# Designing a minibinder against a pentapeptide repeat protein

Target, a pentapeptide repeat-containing protein from Cyanobacteriota: MDAKEILGLYATGQRNFRLKDLKNLVLSHATLNGADFTGANLSGCDLSYSDLTNANLNWTNLKGSNLTGAHMRGAKMPDGRIHNDRMESANYLGT

Starting binder, 64 residues: MSEKEKLIKNAKNMIKMMIKILEDFIKEAKSGKSSKKYLKERYEELKRIMKEDLKEVAEELKAQ

Computed backbone of the complex, before any changes:
Amino acid sequence: MDAKEILGLYATGQRNFRLKDLKNLVLSHATLNGADFTGANLSGCDLSYSDLTNANLNWTNLKGSNLTGAHMRGAKMPDGRIHNDRMESANYLGT
Amino acid sequence: MSEKEKLIKNAKNMIKMMIKILEDFIKEAKSGKSSKKYLKERYEELKRIMKEDLKEVAEELKAQ
């Protein structure tokens, strides 16, 4: 599954990307809020400046991924914790 | 590799990650550096989300 396919499915309302092999994809600036990536392989992905708010990243492989500037408020992280990055959230608390 | 075989492979990797997280929890608990309240809350949280996510994965595997 490539980045264009994922973004196309997301645009049609698909949110289930559980257990998908999504490694080495370019998803910078992507709109992926609320997407369920539970157990997906996201290694080596460029997710910089993407919207991952409330996304499920539980048990994902994010090794080598770029998360610079990504919006991850409320996201479930690979270790099962909820992301609460106040530095980036402070930039967006008025939103 | 078939879509089902890919799904099974990634489900196995998900379980390996869960095991690693539990091992890290045990190490933290043995360290004495975390409060009993935090450890209890973390344990209950891990139990709940692992149970929920394993159920979802099982349903995904059955759909193949």

The site consists mostly of target loops, which the binder meets with two helices. In the middle, target W59 lies against binder M14, M17, M18 and I21 from helix 1 and I49, M50 and D53 from helix 2. Target R18 and L19 form one flank, and target D79, G80 and R81 the other. All structures here are models, and the effects on binding are estimates that no experiment has tested.

Round 1. I49L and E56K change helix 2, where I49 rests on target W59 and G80 and E56 forms a salt bridge with target R18. The pair is predicted to be helpful and is carried forward. L49 keeps the same partners, while K56 touches R18 without the bridge. Leucine may fit the tryptophan better, though this round alone cannot separate the replacements.

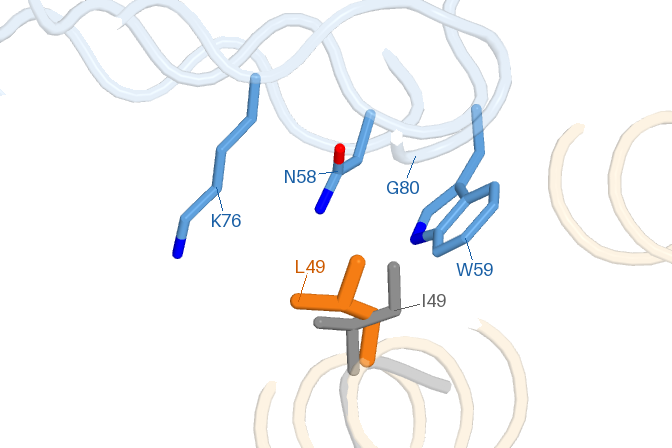
I49L beside target N58, W59, K76 and G80, with the old side chain gray, the new one orange and target residues blue. Throughout, dashed lines are the polar contacts of just the one model drawn; the text follows the consensus of the predictions, so the two can differ.

Round 2. N10F replaces a helix 1 residue that touches target L19 and hydrogen-bonds to its backbone, while L49W replaces the leucine on target W59 and G80. Together they are predicted to be harmful and are dropped. Both new rings reach W59, but binder L7 and M14 lose contact with L19, suggesting that the added bulk disturbs existing packing.

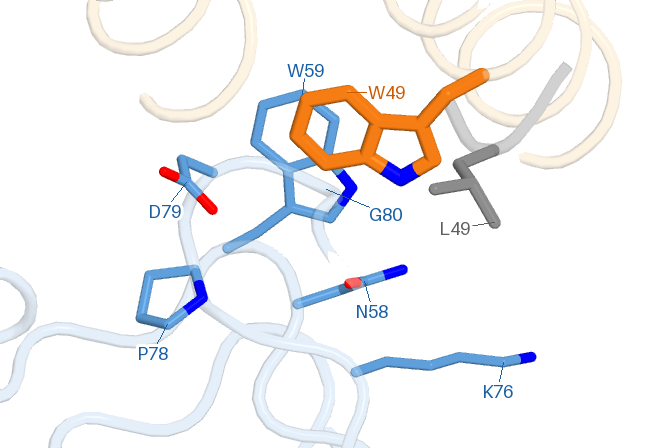
L49W with target N58, W59, D79 and G80.

Round 3. L7M alters a helix 1 contact with target L19. The prediction is a harmless change with no gain, so leucine stays. M7 still meets L19, which gains binder A11 and L61 as neighbors and loses M14. Either hydrophobic side chain seems adequate here.

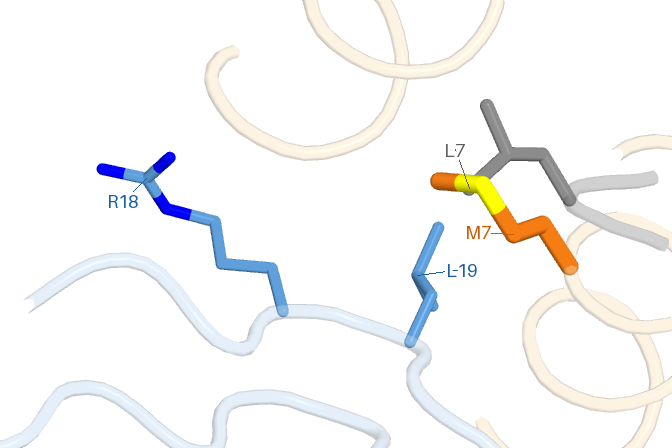
L7M near target R18 and L19.

Round 4. M17F and M50L replace two methionines that touch target W59 from different helices. The combination is predicted to be harmful and is discarded. F17 spreads over target W59, T60 and P78, but L50 only grazes W59, and binder L46 and L49 lose it. Looser packing of helix 2 against the tryptophan may outweigh the new contacts.

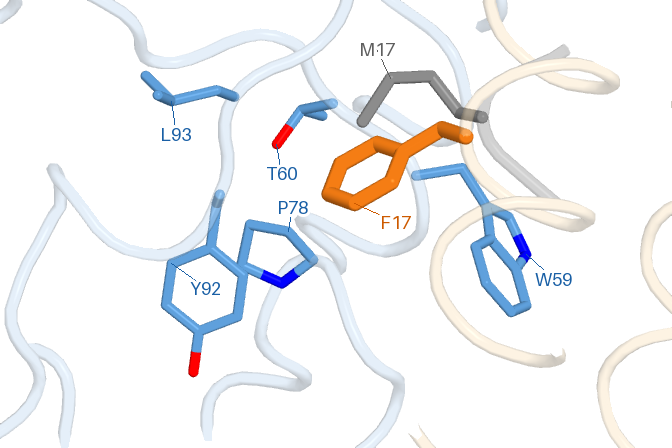
M17F with target W59, T60 and P78.

Round 5. D53Y replaces an aspartate that lies against target T38 and W59 and hydrogen-bonds to N58 and W59. Modeling predicts harm, so aspartate remains. The binder adopts a different pose, with Y53 against target W59 and D79 and both hydrogen bonds gone. The short carboxylate probably helps position the helix in a way the large ring cannot.

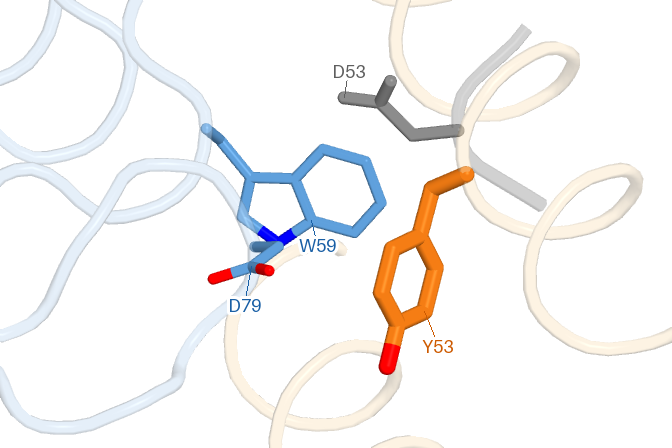
D53Y near target W59 and D79, with the old binder laid onto the new pose.

Round 6. K56E returns the lysine beside target R18 to glutamate. This is predicted to be neutral, and the best design so far keeps K56. The salt bridge at position 56 returns, but binder E60 loses its bonds to target N16 and R18, a possible trade-off. Since this variant differs from the start only by I49L, leucine probably accounts for the gain in round 1.

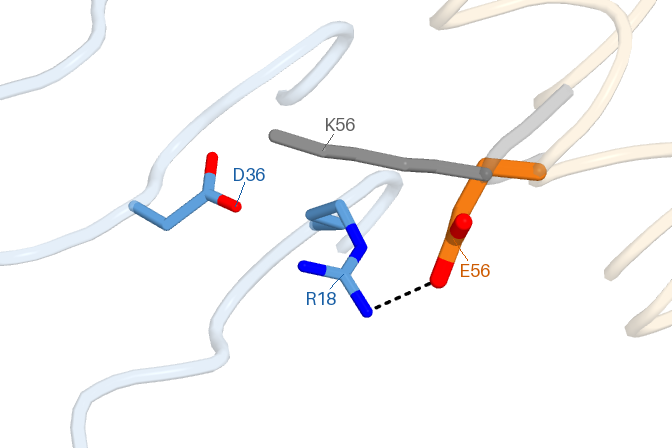
K56E beside target R18 and D36.

Round 7. M17I and K20Q change helix 1, where M17 meets target W59 and binder K20 just brushes target T95. They are predicted to be harmless but offer no advantage, and neither is kept. I17 maintains the W59 contact and Q20 has no lasting partner, so the main packing appears to survive.

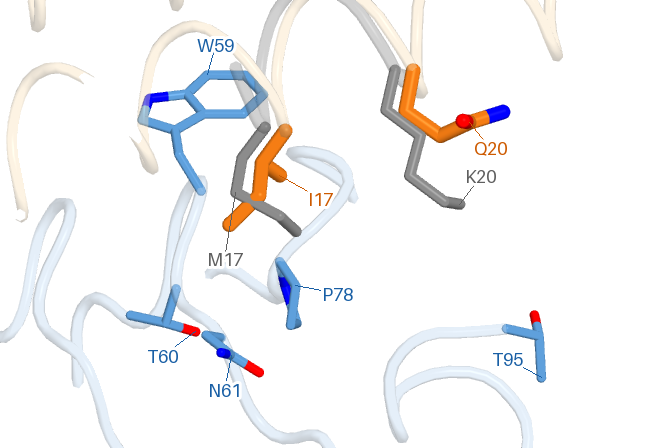
M17I and K20Q with target W59, T60 and T95.

Round 8. D24S replaces a helix 1 aspartate that makes no consistent contact with the target. It is predicted to be harmful and is set aside. Serine finds no partner either, but the salt bridge from binder E28 to target R81 disappears. The effect may be indirect, as contacts at position 24 do not explain it.

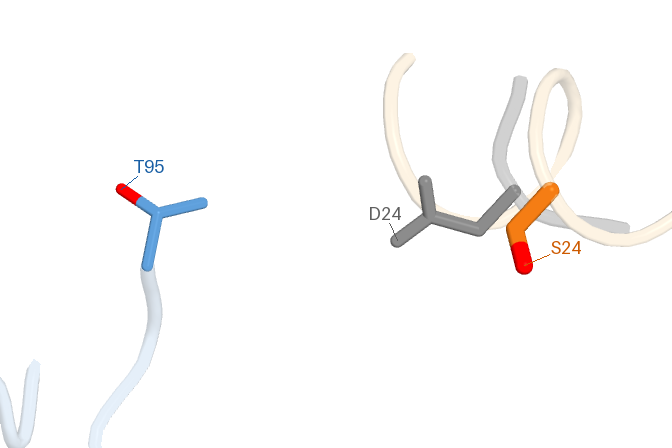
D24S with target T95.

Round 9. M17L, M18R and K56N alter two methionines on target W59 and the lysine beside target R18. The set is predicted to be very harmful and is rejected. The binder can no longer be placed reliably, so its new contacts are unknown. Putting a charge into hydrophobic packing at binder position 18 is a plausible cause, but that replacement is not tested alone.

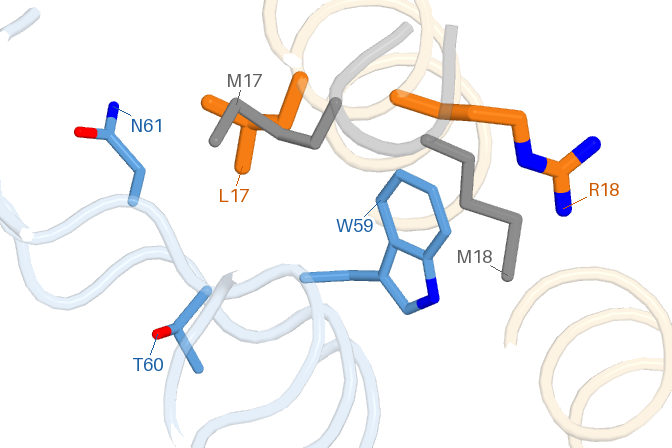
M17L and M18R with target W59, T60 and N61.

Round 10. I21T changes the helix 1 residue lying against target W59 and D79. Predicted to be helpful, it joins the best design so far. T21 retains both partners, while binder E60 gains contact with target L19 and binder L46 leaves W59. A smaller, more polar side chain may suit this boundary between an aromatic ring and a carboxylate.

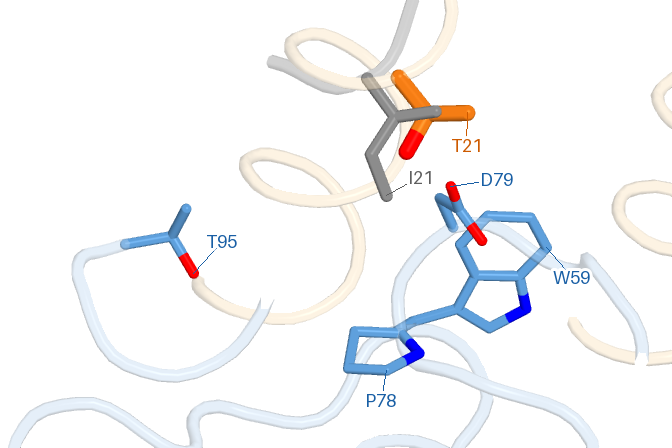
I21T beside target W59, P78 and D79.

Round 11. L7N, E28A and R42N affect both flanks. Binder L7 touches target L19, E28 pairs with target R81, and R42 lies against R81 while hydrogen-bonding to the backbone of target D79. The predicted effect is severely harmful, and all three are dropped. N7 still reaches L19, but A28 and N42 are disengaged, and binder Y38 loses its hydrogen bond to R81. Dismantling this polar network probably explains much of the loss.

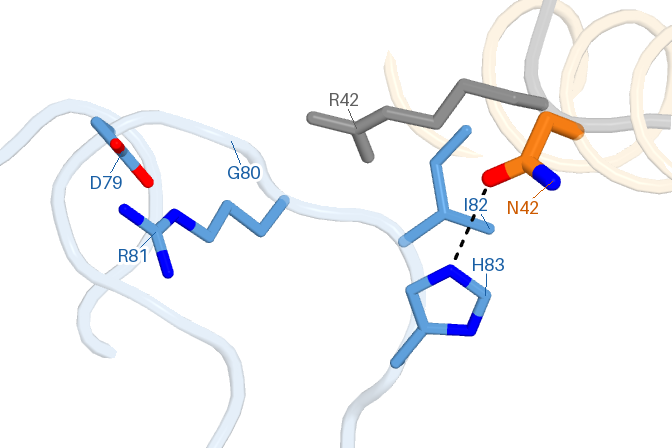
R42N with target D79, G80 and R81.

Round 12. E28H replaces the helix 1 glutamate paired with target R81. It is predicted to be harmful, so E28 stays. Histidine, usually uncharged, makes no persistent target contact. This single replacement supports the idea that the salt bridge matters.

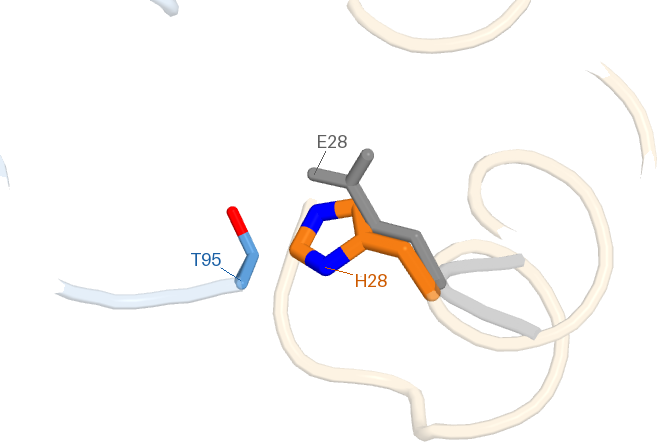
E28H with target T95, the old binder laid onto the new pose.

Round 13. N10A removes the amide that touches target L19 and hydrogen-bonds to its backbone. The replacement is predicted to be helpful and is retained. A10 still rests against L19 without that bond. Alanine favors helices and has no polar side chain to strip of water, which may more than repay the loss. It also avoids the bulk of the phenylalanine in round 2.

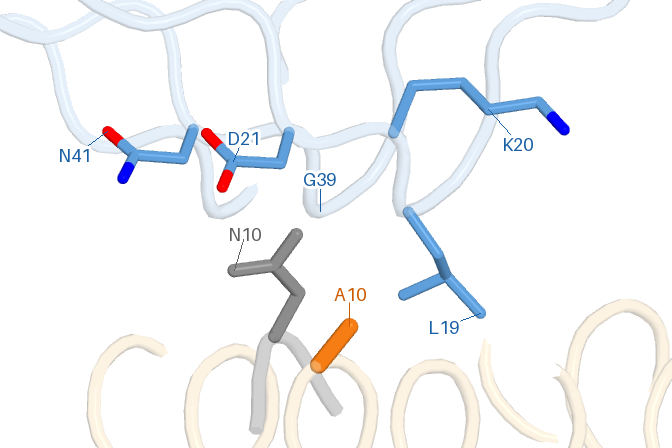
N10A near target L19, G39 and N41.

Round 14. M17N puts a polar side chain in place of a methionine on target W59. The prediction is neutral, and methionine remains. N17 touches W59 and hydrogen-bonds to its backbone, perhaps just compensating for the smaller hydrophobic surface.

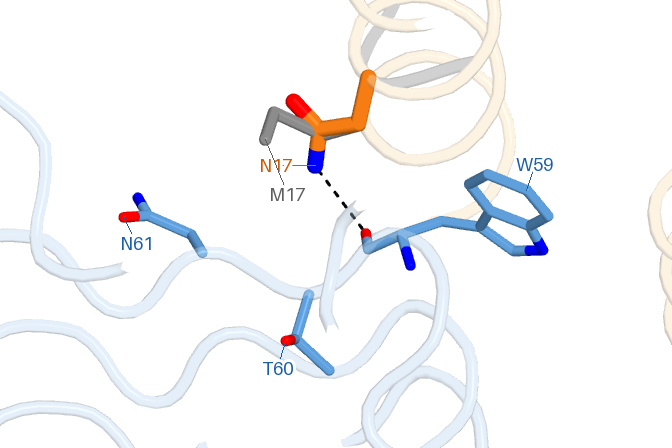
M17N beside target W59, T60 and N61.

Round 15. A11I, D24E and V57A come together. Binder A11 only skims target L19, V57 meets it from helix 2, and D24 has no regular target partner. The trio is predicted to be helpful and is carried forward. I11 now sits against L19 as A57 recedes, and E24 remains unengaged. Binder L49 also regains target W59, although D53 loses its bond to target N58. Shifting bulk between helices may improve the fit around L19, but no single replacement can be credited.

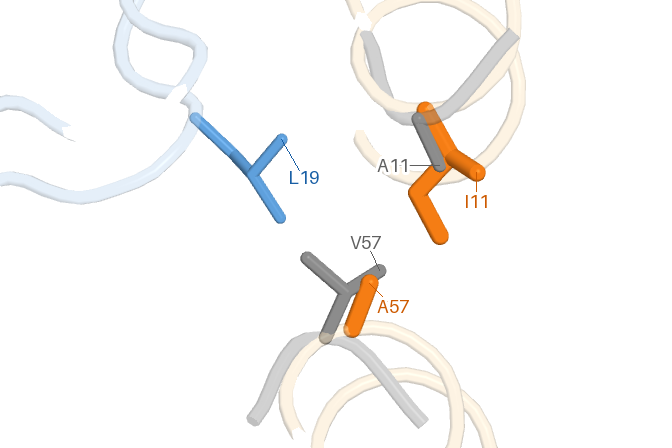
A11I and V57A around target L19.

Round 16. E45R reverses the charge of a helix 2 residue with no stable target contact. It is predicted to be harmless, without benefit, and is not adopted. R45 hydrogen-bonds to the backbone of target G80 and touches target I82. The cost of ordering a long, flexible side chain may cancel these additions.

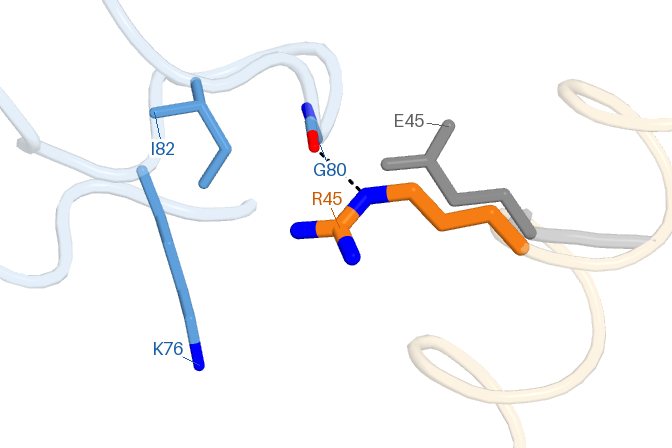
E45R with target K76, G80 and I82.

The best design overall comes from round 15. It carries N10A, A11I, I21T, D24E, I49L, E56K and V57A, has a confidently modeled interface, and is predicted to be far better than the start.

Final binder: MSEKEKLIKAIKNMIKMMIKTLEEFIKEAKSGKSSKKYLKERYEELKRLMKEDLKKAAEELKAQ

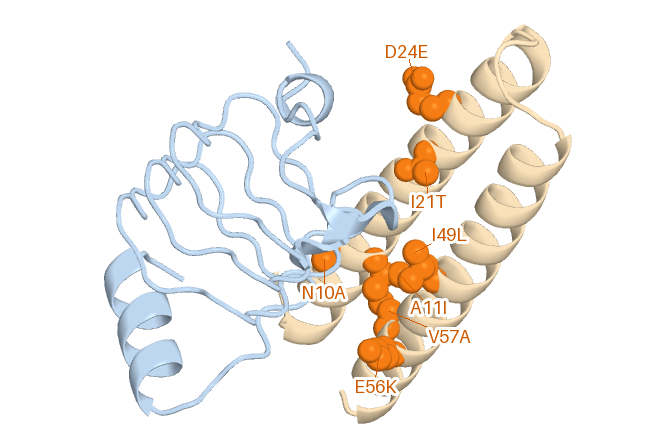
The whole final complex, with the target pale blue, the binder pale orange and side chains that differ from the start as orange spheres.

The predictions favor a largely hydrophobic cradle for target W59, built from binder M14, M17, M18, L49 and M50, with a small polar T21 at its edge and D53 supplying a hydrogen bond. Position 17 also tolerates isoleucine or asparagine. Around target L19, they favor nonpolar side chains at binder positions 7, 10, 11 and 14, with position 10 kept small. The charged flanks are matched by polar partners: binder E28 and Y38 for target R81, R42 for target D79, and E60 for target R18.

They disfavor tyrosine at binder position 53, serine at 24 and loss of the glutamate at 28. Less certainly, because the replacements come in groups, they also argue against crowding W59 with aromatic rings, placing a charge at binder position 18 or shortening R42. Extra contacts alone do not reliably improve predicted binding, and preserving the fit around target W59, L19 and R81 appears to matter more.